# An antibody Fv against excisionase, residue by residue

The binder covers a patch of excisionase, from Pseudomonadota, where a helix runs into a loop bearing two isoleucines, a glutamate and exposed backbone. A strand with basic side chains lies beside this loop, and a second helix borders the site.

Target sequence: MSQILKYVLLKKHAEITGYSVGALEQKIDSGAWIEGIQWRKSPDGKRQINIEEYEKWVEGQPAAFSRKGKSSDANSNGRANE

Starting Fv: VH: QVELVQSGAEVKKPGESLKISCKGSGYDFTKHAIGWVRQAPGKGLEWMGIISPEYSYTRYSPSFQGQVTISADKSISTAYLQWSSLKASDTAMYYCARDRGQKKGNDFEYWGQGTLVTVSS VL: DIALTQPASVSGSPGQSITISCTGTSSDVLYGNYVSWYQQHPGKAPKLMIYEDNKRPSGVSNRFSGSKSGNTASLTISGLQAEDEADYYCSSLASGGNGRVFGGGTKLTVL

All structures and binding changes here are computed from predicted interfaces, and none is measured. Numbering runs sequentially along each chain instead of following an antibody scheme. Binder residues are marked VH or VL, and unmarked residues belong to the target. Each mutant is built on and compared with the reference, the best design so far.

## The heavy-chain loops and target residues 29 to 35

At the outset, VH I50, S52 and Y57 gather around target I34, while CDR-H3 meets D29 and E35. The light chain covers R40 and K41.

The first mutant, VH Y55N/T58K/K103R/N106H, ranks higher and becomes the reference. The pose shifts, and in CDR-H2, VH N55 hydrogen-bonds to the backbone of A32, where the tyrosine only packed. VH K58 grazes the target's tail. In CDR-H3, VH R103 turns a packing contact with D29 into a salt bridge, although it lies near the positive R47, and VH H106 gives up the asparagine's hydrogen bonds to E35. The new polar contacts may outweigh that loss, but no replacement is tested alone.

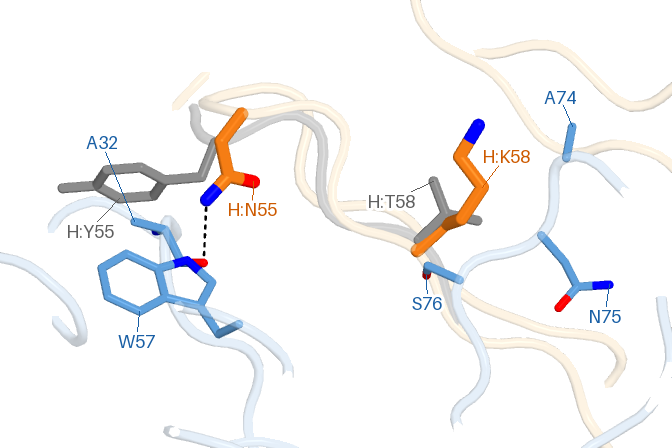
VH Y55N/T58K near target A32, W57 and S76, with the old binder laid onto the new pose, old side chains in gray, new ones in orange and target residues in blue. These views use one predicted model apiece and draw its polar contacts as dashes; only those that persist from model to model count as bonds in the text.

With VH K31V/Q102R/R103K and VL L93S, computed binding goes down sharply. In the reference, VH K31 rests against S30, VH Q102 and R103 engage D29, and VL L93 lies on G36 and R40. The mutant cannot be placed reliably, so damage to these contacts is only an inference.

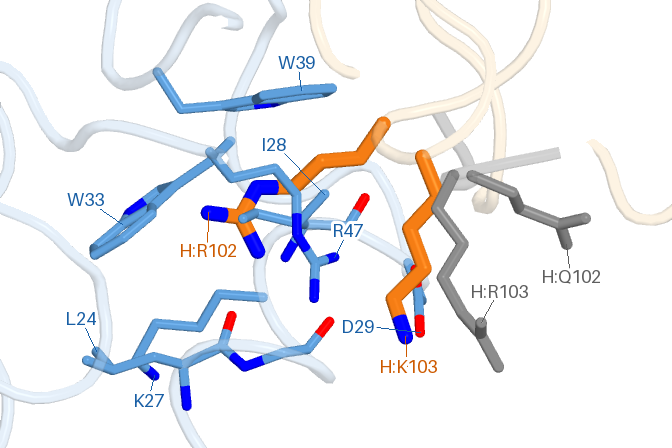
VH Q102R/R103K laid onto the reference pose, near target I28, D29 and R47.

VH A33W/Y57Q/R100E with VL Y34S is expected to be a much weaker binder. Beforehand, VH A33 touches I34, VH Y57 touches W57 and VL Y34 touches K41, while VH R100 has no steady partner. The new pose is uncertain, but tryptophan may crowd I34, and two aromatic packing surfaces are removed.

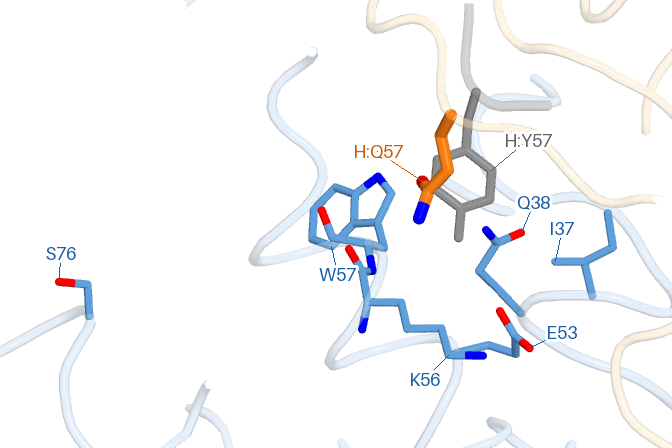
VH Y57Q beside target I37, Q38 and W57.

## The edges near target P43, A32 and D29

Combining VH G101Y with VL G32Y/N33Y/D53V makes the modelled interaction far weaker. Both glycines skim the target, VH G101 near D29 and VL G32 near R40 and P43. VL N33 hydrogen-bonds to R40, and VL D53 makes no lasting contact. Three tyrosines may be too bulky here, though no dependable structure shows it.

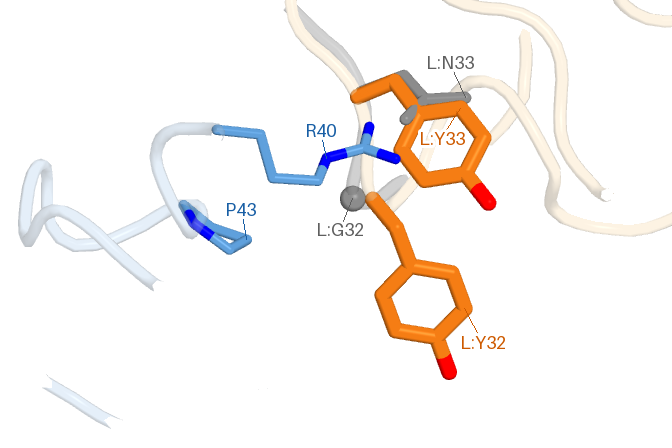
VL G32Y/N33Y laid onto the reference pose, beside target R40 and P43.

VH N55F/K58T ranks far lower. Phenylalanine cannot supply the side-chain hydrogen bond that VH N55 gives the A32 backbone, whereas VH K58 has only a glancing contact to lose. That suggests a preference for a polar residue at VH 55, but the mutant's pose is unresolved.

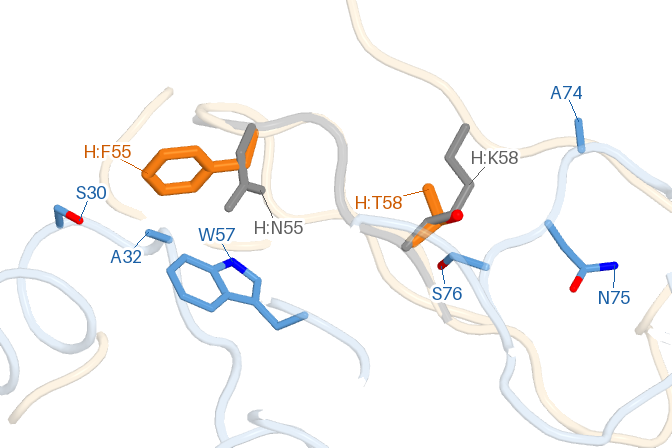
VH N55F/K58T superimposed on the reference pose, near target A32, W57 and S76.

For VH R100D with VL G32R/G99R/R100K, computed binding falls steeply. In the reference, VH R100 has no stable contact, VL G99 brushes G36 and I37, and VL R100 forms a salt bridge with E35. No trustworthy pose emerges. An arginine at VL 32 would plausibly bring unwelcome bulk and positive charge toward R40 and K41.

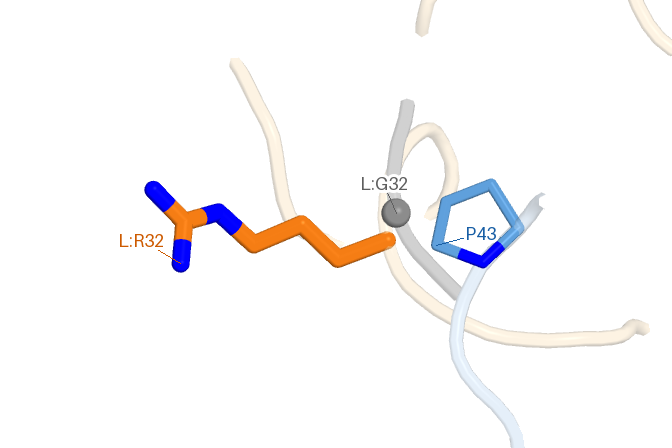
VL G32R laid onto the reference pose, beside target P43.

VH R103E with VL L93K gives a much weaker modelled interaction. Its geometry is uncertain, but charge offers a likely explanation. Glutamate replaces the salt-bridge partner of the acidic D29, and lysine replaces a leucine lying against the basic R40.

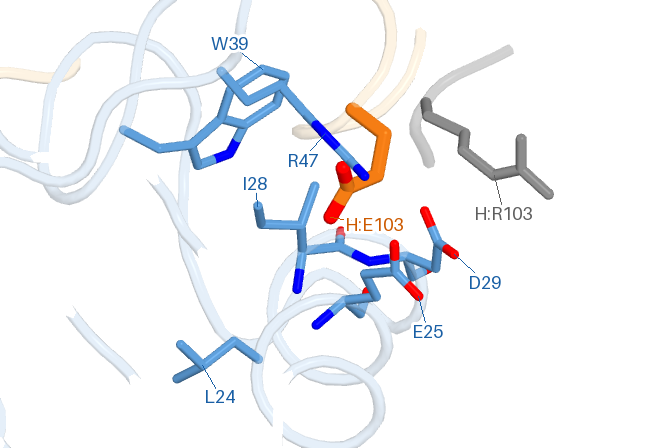
VH R103E on the reference pose, among target E25, D29 and R47.

## CDR-H2 and the flanking helices

With VH T30G/E54K, computed binding goes up, and this mutant becomes the reference. VH 30, in CDR-H1, only brushes S30 and G31 before and after. At VH 54, glutamate touched A32, while lysine stretches across S30, G31 and A32. Broader packing may help, as may a positive charge near the end of the helix that carries D29.

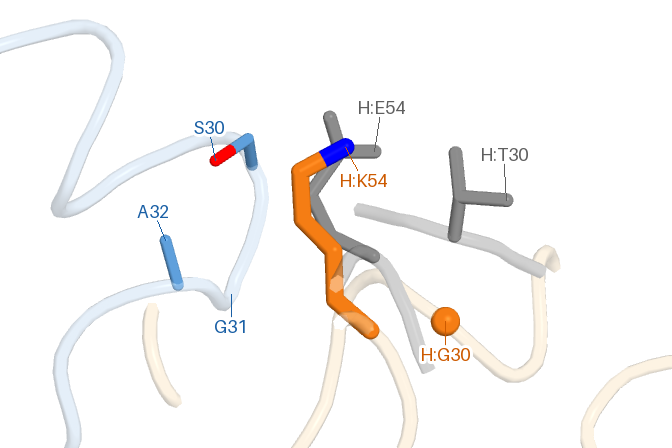
VH T30G/E54K beside target S30, G31 and A32.

VH Y57T/G101I is expected to bind far more weakly. Threonine is probably too short to reach W57 as the tyrosine does, and isoleucine adds bulk where VH G101 passes close to I28 and D29. Without a reliable pose, either explanation remains open.

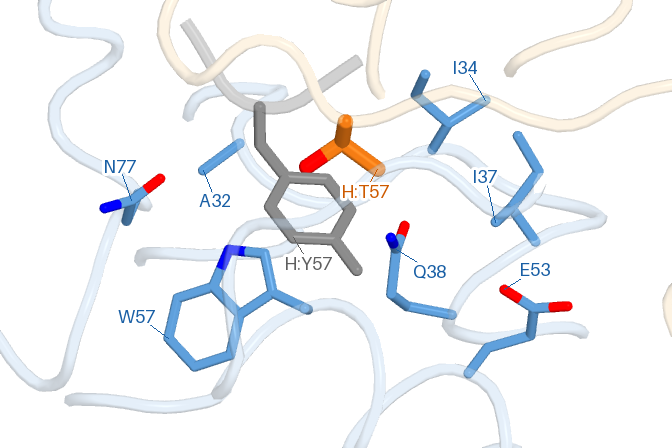
VH Y57T near target I34, Q38 and W57.

VH R59L with VL E52Q ranks much lower. Both replacements remove a charge used in a salt bridge: VH R59 pairs with E53 while lying against I37, and VL E52 pairs with K41. Losing these pairs is a plausible cost, although the mutant's placement is unsettled.

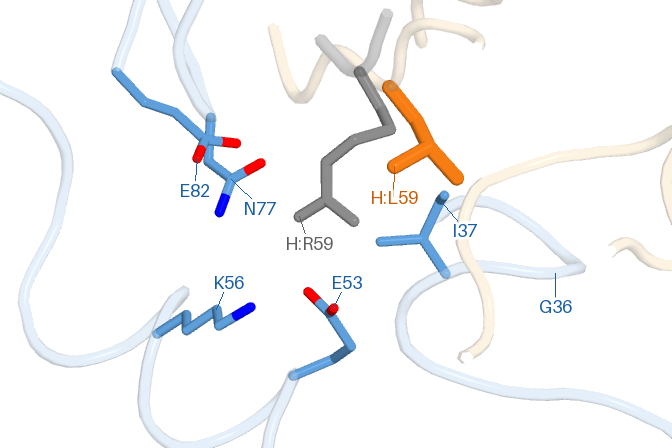
VH R59L laid onto the reference pose, near target I37, E53 and K56.

## The loops surrounding target A32, E35 and G36

The modelled interaction gets weaker with VH H106F and VL N98R. Phenylalanine packs against E35, where histidine had no steady contact, and VL 98 still only grazes G36. The shifted pose even adds hydrogen bonds to D29 and R40, so the contacts do not readily explain the decline. Covering a carboxylate with a nonpolar ring may carry a cost.

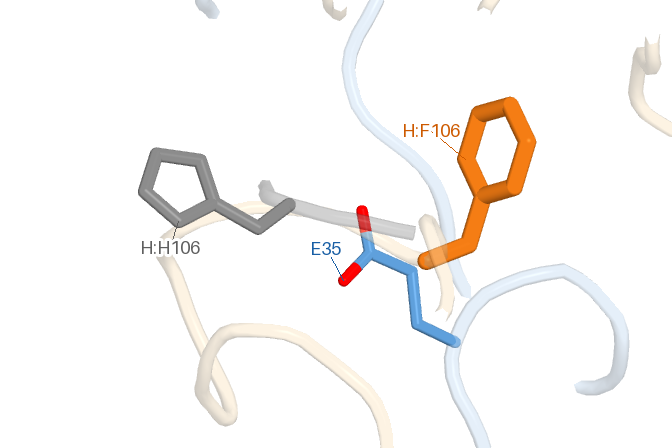
VH H106F beside target E35, with the old binder laid onto the new pose.

VH G30N with VL G97T lowers computed binding. VH 30 remains marginal, while VL T97 now packs against E53, which the glycine only approached. The pose moves and VH H106 gains contact with E35. These apparent gains leave the result unexplained.

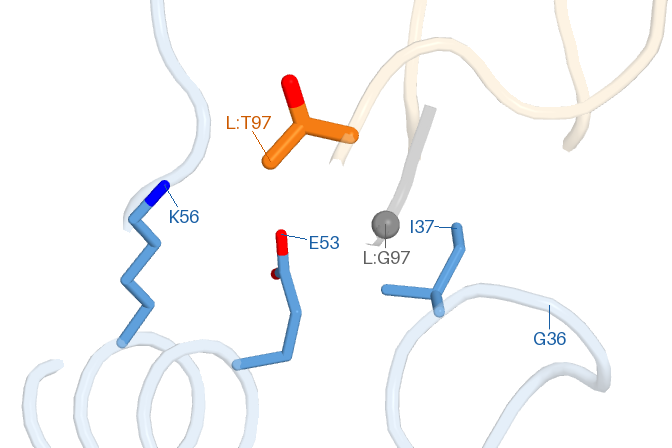
VL G97T among target G36, I37, E53 and K56.

VH N55F/K58T, now made on the reference containing VH K54, ranks far lower. VH F55 lies on G31 and A32 without the asparagine's hydrogen bond, and VH T58 loses a faint contact with Q61. As the pose shifts, VH K54 leaves S30, G31 and A32. New contacts from VH Y57 to I34 and Q38 apparently do not compensate.

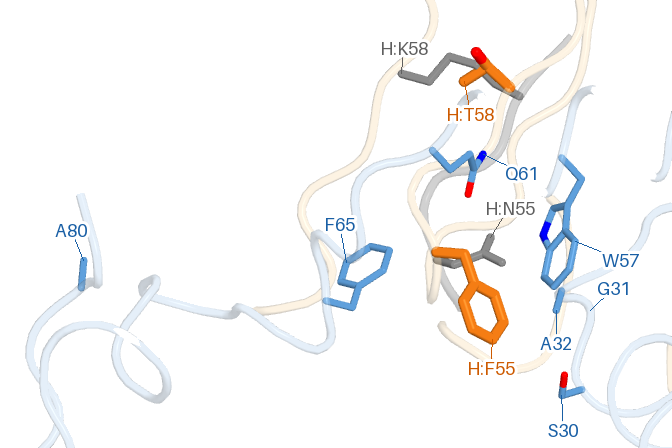
VH N55F/K58T near target G31, A32 and Q61.

## CDR-H3 and the light chain around target E35 to K41

VH G105F with VL E52D is expected to be a weaker binder. The phenylalanine reaches W39, where glycine had no steady contact, and the shorter VL D52 keeps the salt bridge to K41. No lost contact accounts for this, though CDR-H3 may need glycine's backbone freedom.

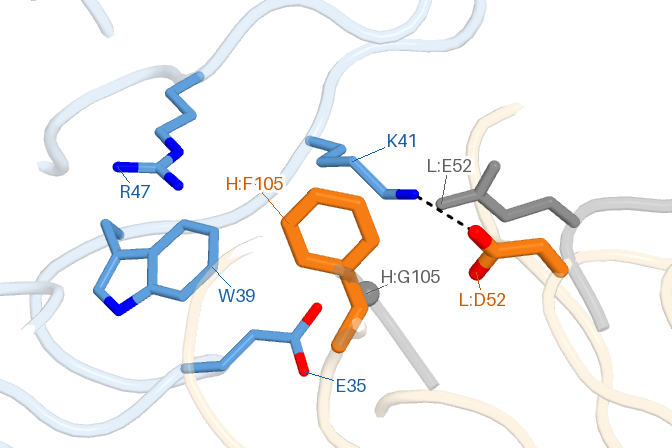
VH G105F and VL E52D near target E35, W39 and K41.

With VH H106N and VL D53V, the modelled interaction gets much stronger, and both replacements enter the reference. The restored VH N106 packs against E35 and hydrogen-bonds to its backbone, contacts the histidine lacked. In the shifted pose, the VH G105 backbone also bonds to E35, VH I50 reaches I37 and VH Y57 meets Q38. The acidic VH D99 and D107 no longer sit close to E35.

A better setting for this glutamate is the likely explanation. VL 53 has no steady contact before or after, but an indirect contribution cannot be excluded.

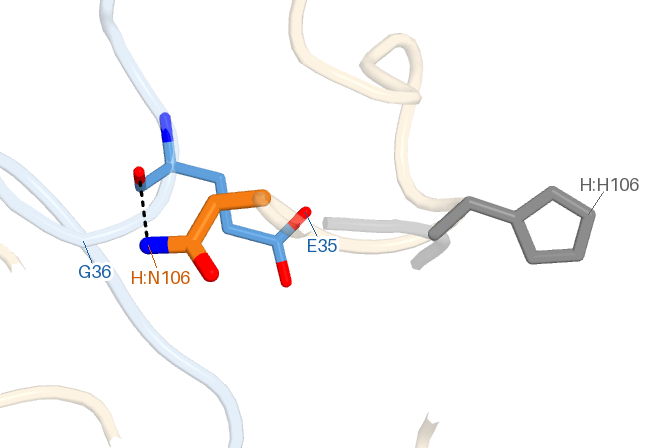
VH H106N beside target E35 and G36, with the old binder laid onto the new pose.

Computed binding goes down with VL L93Y/A94G in CDR-L3. Tyrosine keeps the leucine's contacts with G36 and R40 and adds hydrogen bonds to E35 and the K41 backbone. VL 94 retains its backbone bond to R40, and VL E52 regains a salt bridge to K41. Against these gains, VH I50 loses I37, which may matter but does not clearly explain the result.

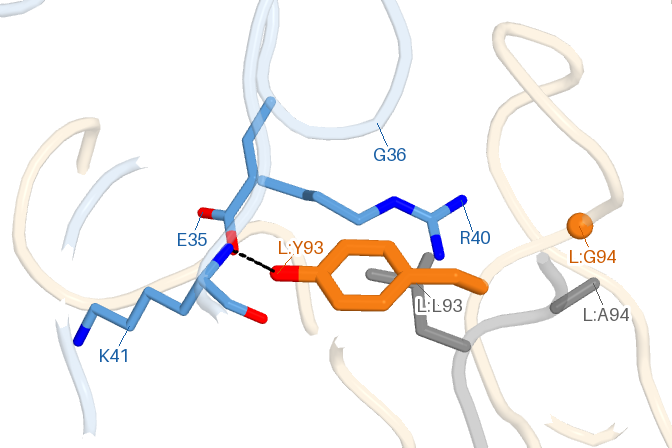
VL L93Y/A94G among target E35, G36, R40 and K41.

VH R103K/G105D with VL L93Y/G97E ranks much lower. VH 103 loses its salt bridge to D29 and its backbone bond to K41, and VH 105 lets go of E35, perhaps through repulsion between acids. VL Y93 touches G36 but not R40, and VL E97 finds no partner. The altered pose also breaks the VH N106 bond to E35 and separates VH I50 from I37.

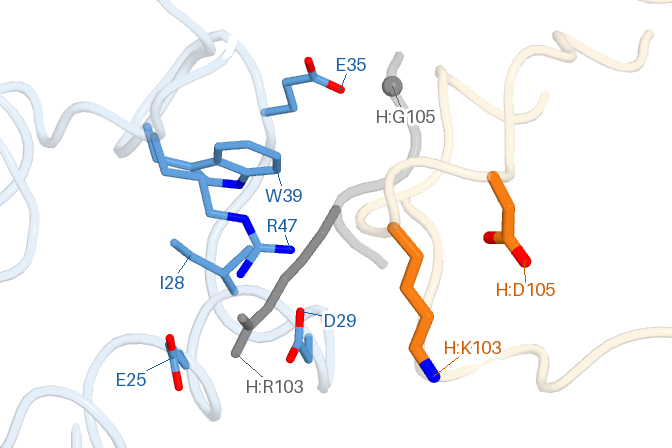
VH R103K/G105D near target D29, E35 and R47.

VH S56D/R103Q with VL N33P/Y34R weakens the modelled interaction. VH Q103 hydrogen-bonds to D29 and R47, removing a like-charge pairing but also the salt bridge, while VH D56 merely skims the tail. In CDR-L1, VL P33 trades a bond to the P43 backbone for packing against K41. VL R34 forms a salt bridge with E35 but puts positive charge beside K41, whose backbone the tyrosine bonded. The pose shifts, parting VH G105 from E35 and VH I50 from I37, and the losses seem to outweigh the gains.

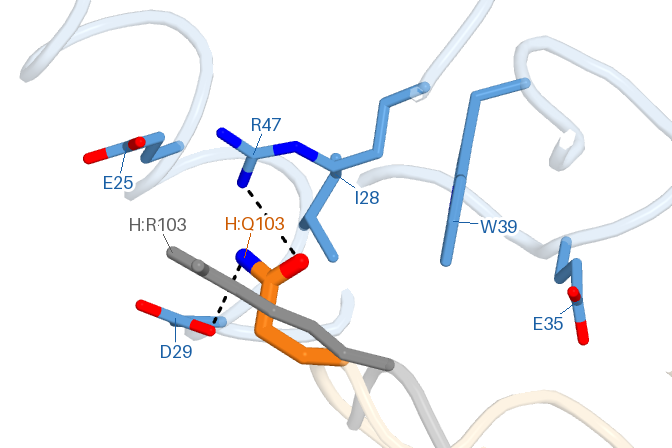
VH R103Q among target I28, D29 and R47.

## The whole interface

The best design carries VH T30G/E54K/Y55N/T58K/K103R and VL D53V, with VH 106 back at its original asparagine. It ranks far higher than the start, and its interface is predicted with confidence.

Final Fv: VH: QVELVQSGAEVKKPGESLKISCKGSGYDFGKHAIGWVRQAPGKGLEWMGIISPKNSYKRYSPSFQGQVTISADKSISTAYLQWSSLKASDTAMYYCARDRGQRKGNDFEYWGQGTLVTVSS VL: DIALTQPASVSGSPGQSITISCTGTSSDVLYGNYVSWYQQHPGKAPKLMIYEVNKRPSGVSNRFSGSKSGNTASLTISGLQAEDEADYYCSSLASGGNGRVFGGGTKLTVL

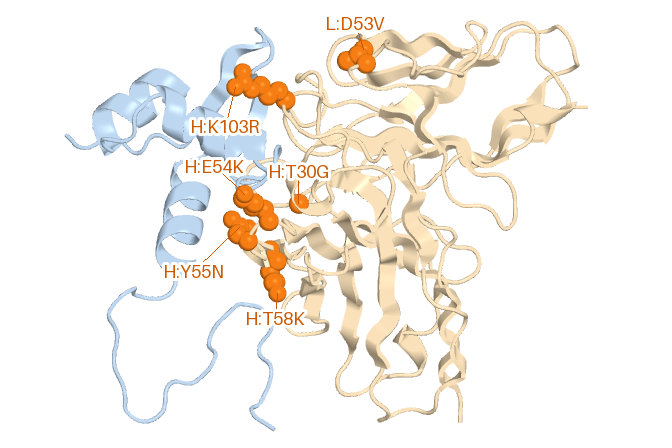
The final complex, with the target in pale blue, the binder in pale orange and side chains that differ from the start as orange spheres.

The predictions favor a binder that covers the target's isoleucines and hydrogen-bonds to the exposed backbone around them. Because the replacements come in groups, each positional preference is an inference. Small VH A33 and aliphatic VH I50 suit the patch at I34 and I37, and aromatic VH Y57 suits Q38 and W57. Compact polar residues, VH S52, N55 and N106, meet the backbone at G31, A32 and E35. Long basic side chains fit the edges, with VH R103 at D29, VH R59 at E53 and VH K54 over G31 and A32. On the light chain, the uncharged VL N33, Y34 and L93 suit the mixed surface of E35, R40, K41 and P43.

The predictions disfavor aromatic rings in place of the asparagines at VH 55 and 106, bulk at the glycines VH 101, VH 105 and VL 32, acids facing D29 or E35, and bases facing R40 or K41. Extra contacts alone often fail to raise computed binding, so the favored designs keep the central packing, backbone hydrogen bonds and heavy-chain salt bridges in place together.